Interviewer: The target is the bacterial endoribonuclease YoeB, with this sequence: MRSIVFDPKAFQQFNTWAIEDKKVYQKIVKLINDILRQPFSGIGKPEPLKSNLSGYWSRRITDEHRLVYRVNDSEIIIISCKFHYDTLGF

The starting nanobody is: DVQLVESGGGLVQPGGSLRLSCAASGRTFRVAKMGWFRQAPGKEREFIGAIYVRSGTPYYALSEKGRFTISRDNSKNTLYLQMNSLRPEDTAVYYCAARPYAEGPSGGGPIYWGQGTLVTVSS

This is the structural model for those sequences.
Amino acid sequence: MRSIVFDPKAFQQFNTWAIEDKKVYQKIVKLINDILRQPFSGIGKPEPLKSNLSGYWSRRITDEHRLVYRVNDSEIIIISCKFHYDTLGF
Amino acid sequence: DVQLVESGGGLVQPGGSLRLSCAASGRTFRVAKMGWFRQAPGKEREFIGAIYVRSGTPYYALSEKGRFTISRDNSKNTLYLQMNSLRPEDTAVYYCAARPYAEGPSGGGPIYWGQGTLVTVSS
Repeated sequence: MRSIVFDPKAFQQFNTWAIEDKKVYQKIVKLINDILRQPFSGIGKPEPLKSNLSGYWSRRITDEHRLVYRVNDSEIIIISCKFHYDTLGF
Repeated sequence: DVQLVESGGGLVQPGGSLRLSCAASGRTFRVAKMGWFRQAPGKEREFIGAIYVRSGTPYYALSEKGRFTISRDNSKNTLYLQMNSLRPEDTAVYYCAARPYAEGPSGGGPIYWGQGTLVTVSS
């Protein structure tokens, strides 16, 4: 089973969701569990990203928010769980 | 603390290539990702892209059009920016940055910055 690795900013977003909106937090947990089981299909309309984010995937949290991640043999790297990937930074 | 020193800037003609380096020293084991920014005269500092230190996986800002490649040599703790097909609008001071792993409930520590290296693209 792959490990979950959070980008430092993504971990802060995730923890903030637990306080500010438990439904969004629970959706993110559900999405992460589904990615662990089936990384490239399933809930949240999985979508491979292109261009500047080639090799990354997206799942829908809400209209405004996406879970952006990458999968390798041993890890699922969560790079963002707030906002759309158009606003992704450092 | 982490110290970052950029090098490789200079004058280059349009269409040319340049590779920037950023040597990291100090407590580098705490660094989760490193990245490149630039600041053109009169403009805000612009994110170019980053690389995760553990996986070696890069990602790039939406505005990046595929002319720049980020890589890292783990044995030398050195981050690179390969810039190709340079244009006058790429003229800027280029900065290296490092972001540590999250520590405690507030997330990670401060972002570390280098002093920058000037790149001038001009005939």

Designer: Every structure and outcome here comes from a computer prediction, and none is measured in an experiment.

Interviewer: The first round makes the mutation T57V in the binder's CDR2. What happens?

Designer: It is a predicted gain, so V57 carries forward. Valine replaces threonine's hydroxyl with a methyl group and rests against the same target residues, Y56 and R70. Farther away, binder P105 comes into contact with target N15. The contacts at position 57 are unchanged, so they don't explain the gain by themselves.

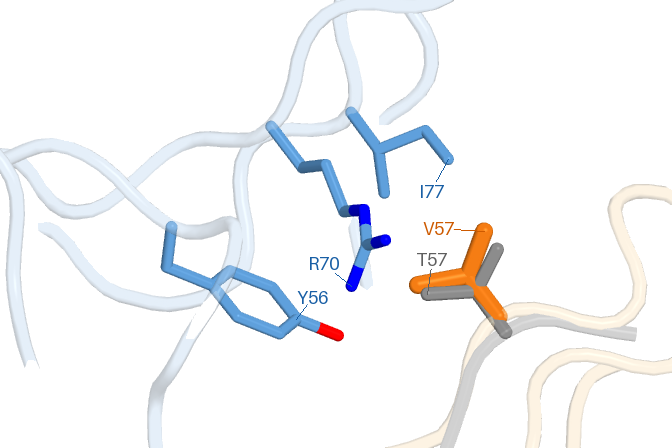
T57V, with the old side chain in gray, the new one in orange, and target residues Y56, R70 and I77 in blue. Dashes in these pictures mark polar contacts in a single prediction; the description keeps to bonds found in a majority of the models.

Interviewer: What about R54A with S55K, in the same loop?

Designer: Predicted binding is far weaker. Binder R54 forms a salt bridge with target E75, while S55 only grazes E75 and I77. Alanine gives up that charge pairing, and a lysine next door may be badly placed to restore it. The model can't place this variant with confidence, so its new contacts are unknown.

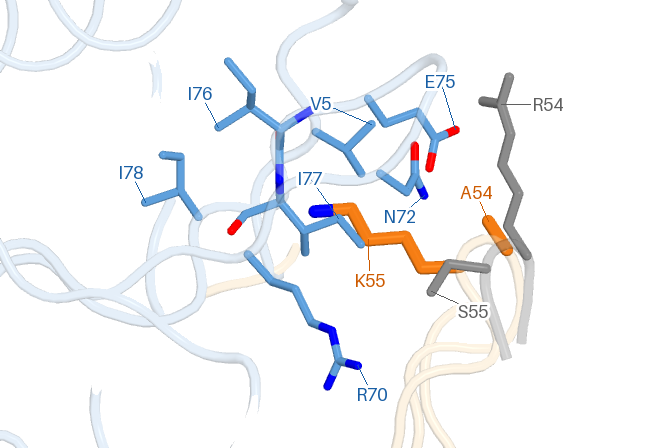
R54A and S55K laid onto the earlier pose, near target R70, E75 and I77.

Interviewer: And if binder V57 becomes serine, V57S?

Designer: Predicted affinity is about the same, and V57 stays. Serine loses the contact with target Y56 but remains against R70 and forms a hydrogen bond to it. The new bond may offset the lost packing, which suggests that this position needn't be hydrophobic.

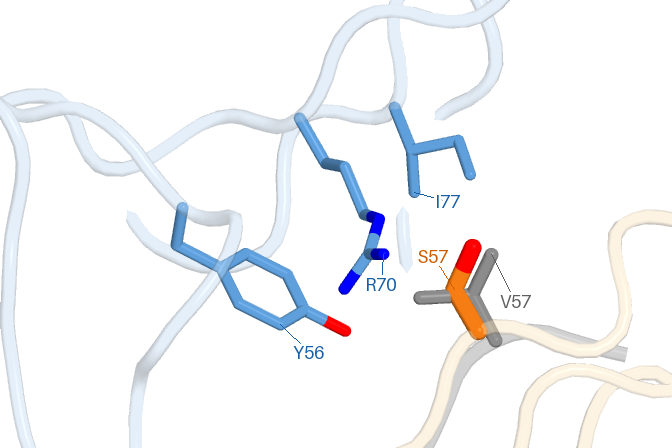
V57S beside target Y56, R70 and I77.

Interviewer: How does P58Y fare, one step along CDR2?

Designer: It brings a large predicted loss, with no reliable binding pose. Binder P58 hydrogen-bonds to target Y56 through its backbone. Tyrosine has a backbone carbonyl too, but lacks the ring that restricts proline's backbone, so the loop may no longer hold the shape that presents it.

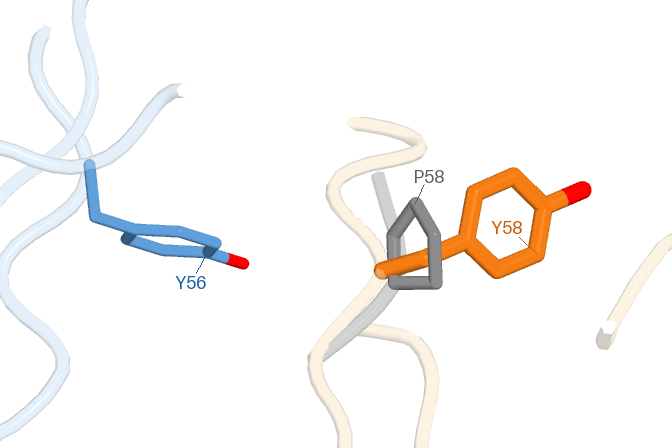
P58Y laid onto the earlier pose, with target Y56.

Interviewer: This round pairs R54A with S55R in the binder. What is the result?

Designer: The variant is expected to be a much weaker binder, and its placement is uncertain. Again the arginine that pairs with target E75 is removed. Neither lysine nor arginine at 55 rescues R54A, so the charge apparently can't just move along the loop, though a long side chain at 55 could also be harmful in itself.

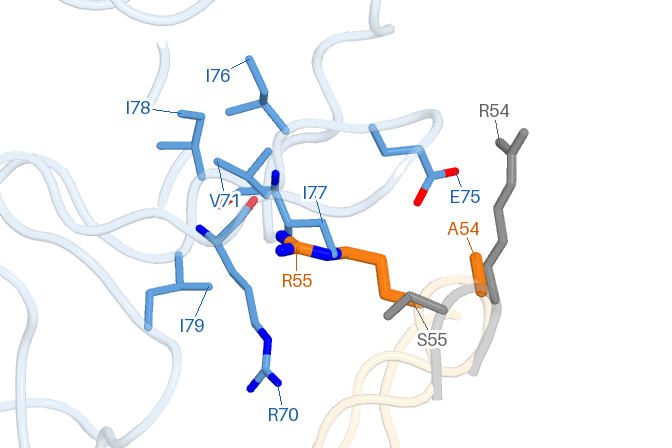
R54A and S55R laid onto the earlier pose, near target R70, E75 and I77.

Interviewer: What do S55Y and Y59V do together in CDR2?

Designer: They make the design far less likely to bind, by the model, which finds no convincing complex. Binder Y59 lies against target Y56 and hydrogen-bonds to the backbone of target G89. Valine has neither its reach nor its hydroxyl. Meanwhile, tyrosine adds bulk where S55 scarcely meets the target, and either mutation could be responsible.

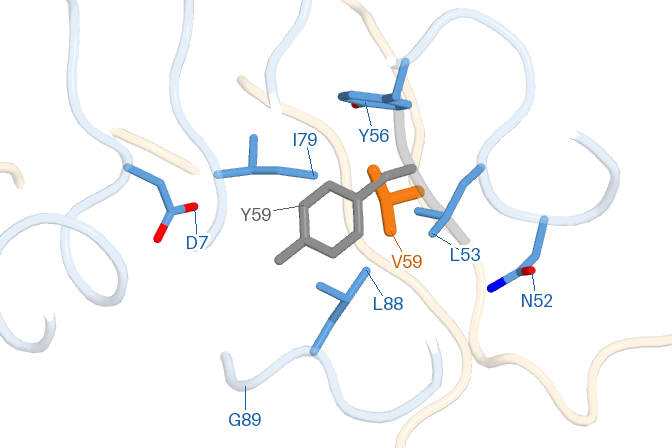
Y59V among target residues including Y56, L88 and G89.

Interviewer: How about P58T in CDR2 with P105G in CDR3?

Designer: Predicted affinity is much lower, and no dependable pose emerges. In the best design so far, both prolines make backbone hydrogen bonds, P58 to target Y56 and P105 to target N15, which it also leans against. Replacing them may loosen both loops, but this round can't separate their effects.

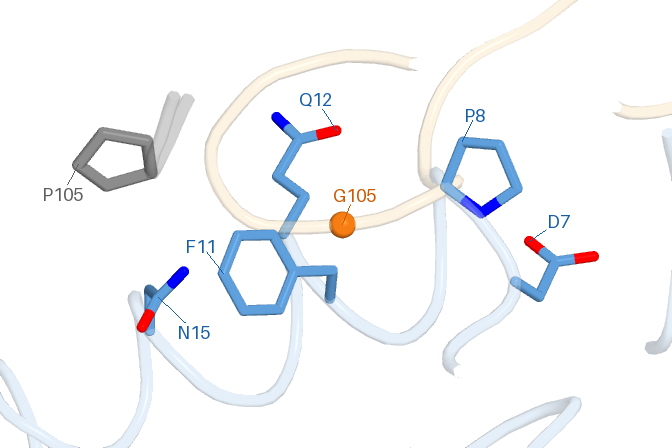
P105G laid onto the earlier pose, near target F11, Q12 and N15.

Interviewer: What does the single binder mutation Y59R give?

Designer: A large predicted loss, without a trustworthy structure. Arginine can donate hydrogen bonds, but it is flexible and charged. It probably can't stand in for a rigid ring that sits against target Y56 while pointing a hydroxyl at the backbone of G89.

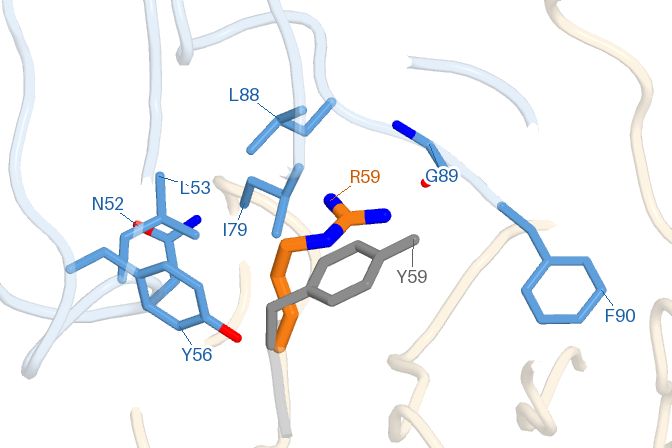
Y59R laid onto the earlier pose, near target Y56, G89 and F90.

Interviewer: And Y52K combined with V57I, both in CDR2?

Designer: Predicted binding is far weaker, and the pose is unresolved. Binder Y52 hydrogen-bonds to target D7 and nestles against D7, I77 and I79. Lysine could in principle pair with the aspartate, but would cover the isoleucines less well. That is a plausible cause, although the larger I57 beside target Y56 and R70 may contribute.

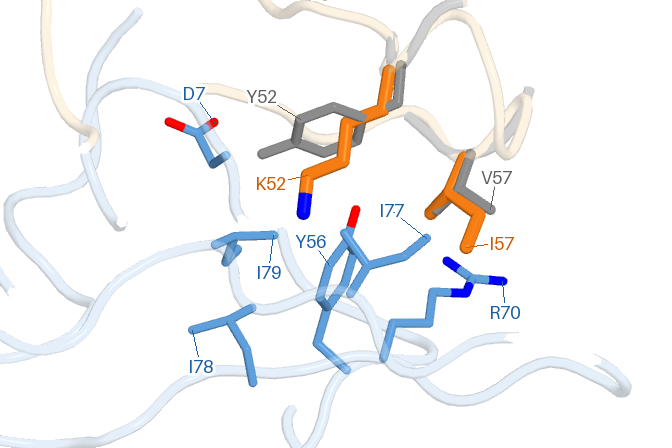
Y52K and V57I laid onto the earlier pose, near target D7, Y56, R70, I77 and I79.

Interviewer: What happens with binder P58T alone?

Designer: It too is a large predicted loss, with no secure placement, so this mutation does harm even without P105G. Tyrosine and threonine differ greatly in size, yet both fare badly here. That points to proline's backbone constraint as the likely support for the hydrogen bond to target Y56.

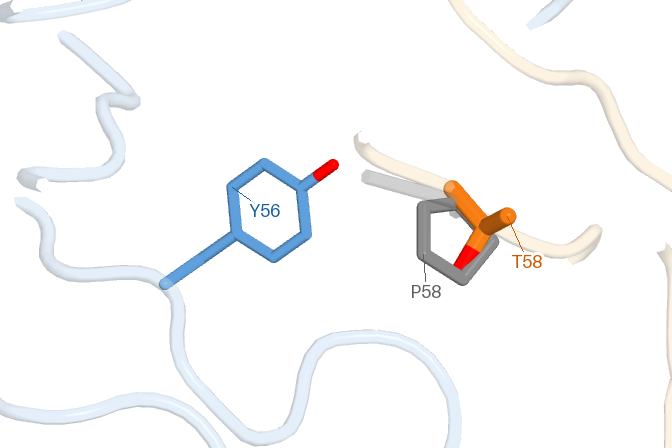
P58T next to target Y56.

Interviewer: How does the model treat Y52M in CDR2 with S106H in CDR3?

Designer: It expects a much weaker binder and can't settle on a pose. Methionine is hydrophobic enough for target I77 and I79, but lacks tyrosine's ring and the hydroxyl for D7. Histidine enlarges binder S106, which only brushes target Q12. Both replacements of Y52 come with a second mutation, so the case for tyrosine is suggestive only.

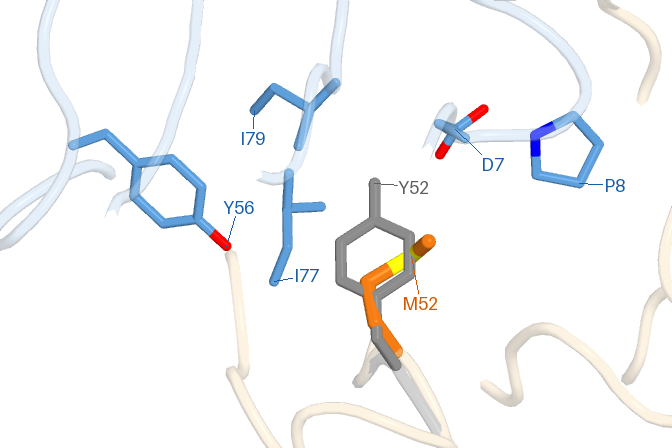
Y52M laid onto the earlier pose, near target D7, I77 and I79.

Interviewer: What about two tyrosines in CDR3, A98Y and G104Y?

Designer: Predicted affinity is far lower. Binder A98 lightly touches target F90, and G104 skims F11. After the mutations, Y98 has no consistent target contact and Y104 only just reaches target P8.

The contacts around them rearrange. Binder Y101 now meets target P8, G107 makes a backbone-to-backbone hydrogen bond with it, and binder P110 meets F90. In exchange, binder A32 loses P8, A97 loses F90, and R99 loses its hydrogen bond to the F90 backbone. The added bulk seems to reshape the loop, and the new contacts apparently don't make up for the old.

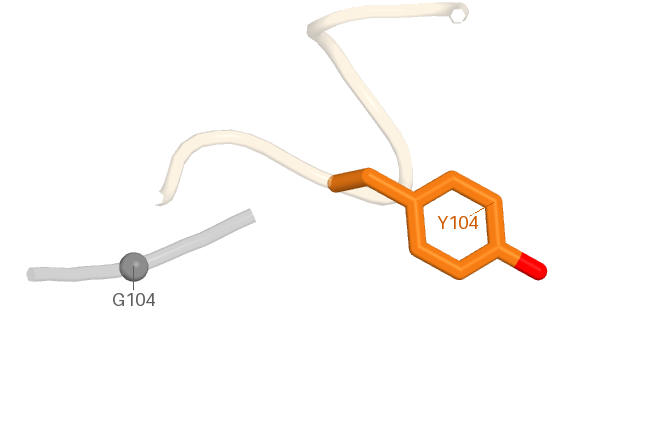
G104Y, with the old binder laid onto the new pose and no target residue close enough to draw.

Interviewer: This round combines V57A in CDR2 with I111P in CDR3. How does it turn out?

Designer: Predicted binding is stronger, and this becomes the best design so far, with both mutations carried forward. Binder A57 keeps the contact with target R70 but gives up Y56, while P111 sits against target F90 as isoleucine does. Proline might steady CDR3, but the contacts don't explain the gain, and neither mutation can take the credit alone.

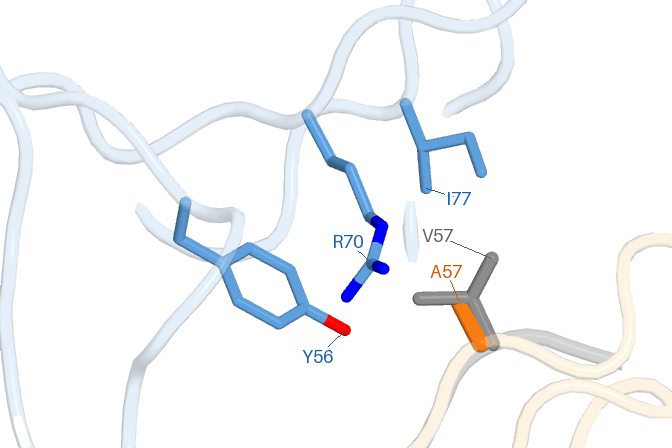
V57A beside target Y56, R70 and I77.

Interviewer: On that design, what does Y59F in CDR2 do?

Designer: It causes a large predicted loss, and the model is no longer sure where the binder sits. Phenylalanine keeps the ring that can lie against target Y56 and removes only the hydroxyl. That makes this the clearest sign that the hydrogen bond to the backbone of target G89 matters.

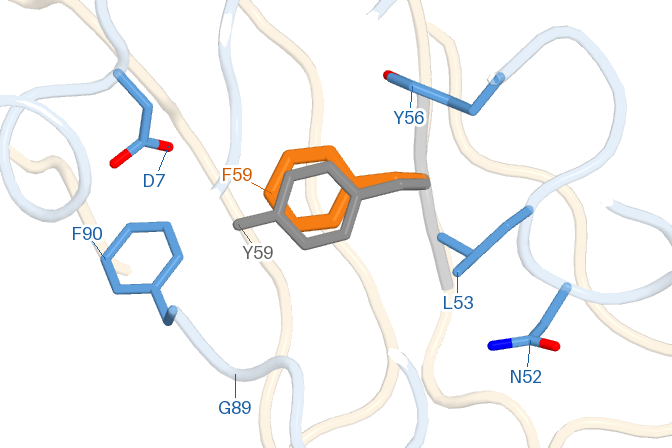
Y59F laid onto the earlier pose, near target Y56, G89 and F90.

Interviewer: And G35A, in CDR1?

Designer: By the model, it is much less likely to bind, with no credible pose. Binder G35 is just within reach of target F90, which is surrounded by binder side chains including F37, F47, A50 and A97. Even one extra methyl group may crowd that pocket, or the backbone may need glycine's freedom.

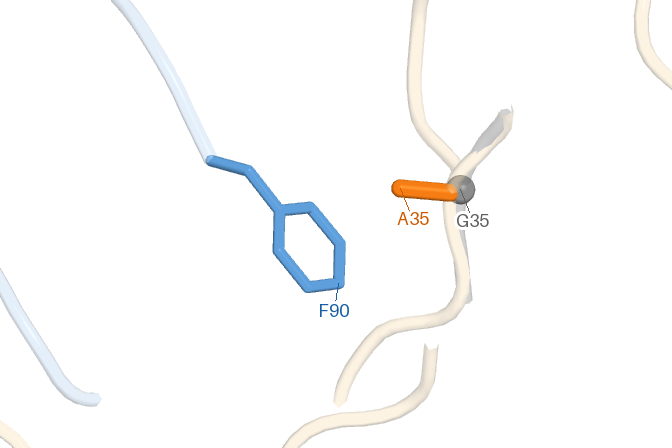
G35A laid onto the earlier pose, with target F90.

Interviewer: What comes of Y59W in CDR2 with R99D in CDR3?

Designer: Much lower predicted affinity, and an uncertain complex. Tryptophan is larger than tyrosine and lacks its hydroxyl for target G89. Binder R99 contacts target P8, K9 and F90 and hydrogen-bonds to the F90 backbone. Aspartate would remove the like-charge pairing with K9, but is probably too short to keep those contacts. Since other replacements of Y59 are damaging alone, the effect of R99D stays open.

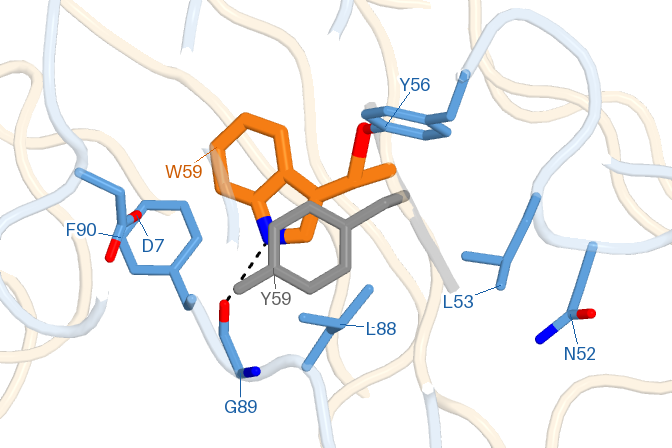
Y59W among target residues including Y56, G89 and F90.

Interviewer: How do A50W and R54N fare in CDR2?

Designer: The pair is a large predicted loss and leaves no clear binding mode. The small binder residue A50 lies directly against target F90, so tryptophan could fill the space that F90 needs. Asparagine at 54 also removes the charge that pairs with target E75. The two effects can't be told apart here.

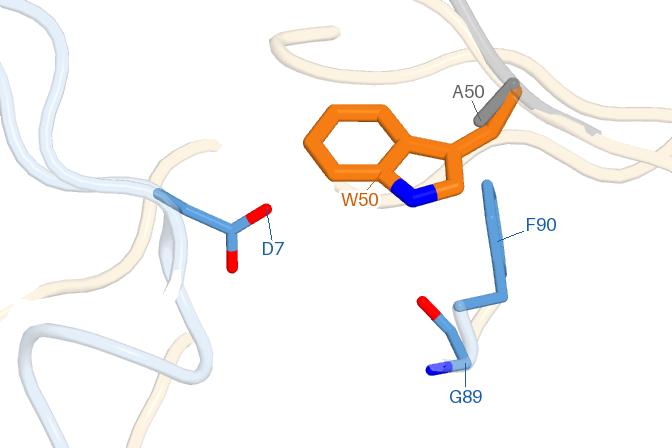
A50W laid onto the earlier pose, near target D7, G89 and F90.

Interviewer: What about binder R54H by itself?

Designer: Predicted binding is essentially unchanged, and R54 stays. Arginine's packing and salt bridge with target E75 give way to a hydrogen bond from histidine to the same residue. A polar partner for E75 may therefore be enough, which cautions against blaming the earlier paired losses on the salt bridge alone.

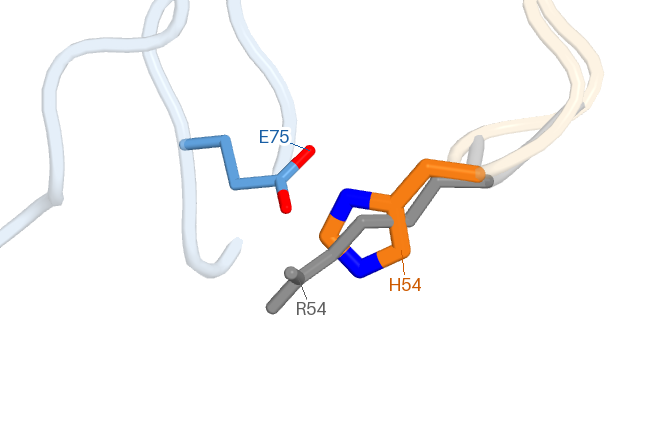
R54H next to target E75.

Interviewer: And A97M with A98I, at the base of CDR3?

Designer: That variant is expected to be a far weaker binder, and it can't be placed reliably. Binder A97 rests against target F90, with A98 at the very edge of contact. Larger side chains may crowd F90 or shift the loop, though the share due to each mutation is unknown.

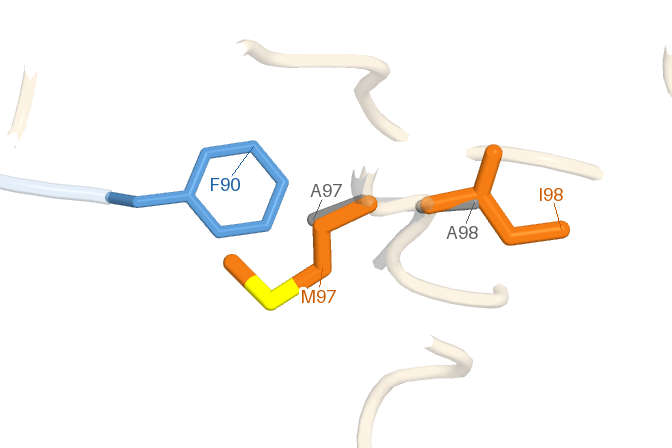
A97M and A98I laid onto the earlier pose, with target F90.

Interviewer: Which design is best overall?

Designer: The one from the V57A and I111P round, which differs from the start by T57A and I111P. Its predicted binding is far stronger than the starting design's, and its interface is modelled with confidence.

Its sequence is: DVQLVESGGGLVQPGGSLRLSCAASGRTFRVAKMGWFRQAPGKEREFIGAIYVRSGAPYYALSEKGRFTISRDNSKNTLYLQMNSLRPEDTAVYYCAARPYAEGPSGGGPPYWGQGTLVTVSS

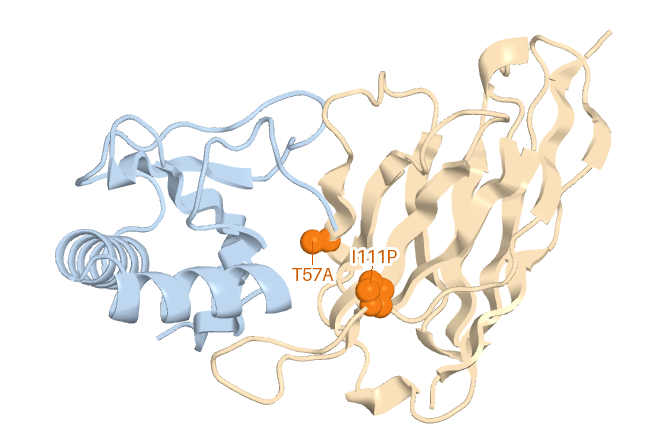
The final complex, with the target in pale blue, the binder in pale orange, and the side chains from T57A and I111P as orange spheres.

Interviewer: So what does this target want from a binder?

Designer: The predictions favor a snug pocket for target F90, lined by binder K33, F37, F47, R99 and P111, with small residues at 35, 50 and 97. In CDR2 they favor proline at 58, whose backbone bonds to target Y56, and tyrosine at 59, with a hydroxyl for the backbone of target G89. Less directly, they support tyrosine at 52 against target D7, I77 and I79. Binder K33 also forms a salt bridge with D7, and binder Y60 makes backbone hydrogen bonds with target N52, though no round tests either.

There is more freedom at binder position 54, where arginine or histidine can engage target E75, and at 57, where alanine, valine or serine can meet target R70. The predictions argue against adding bulk around F90 or replacing P58 or Y59, and against trading R54 for a positive charge at 55. Even conservative mutations need care, since one added methyl at 35 or one missing hydroxyl at 59 is enough for a large predicted loss.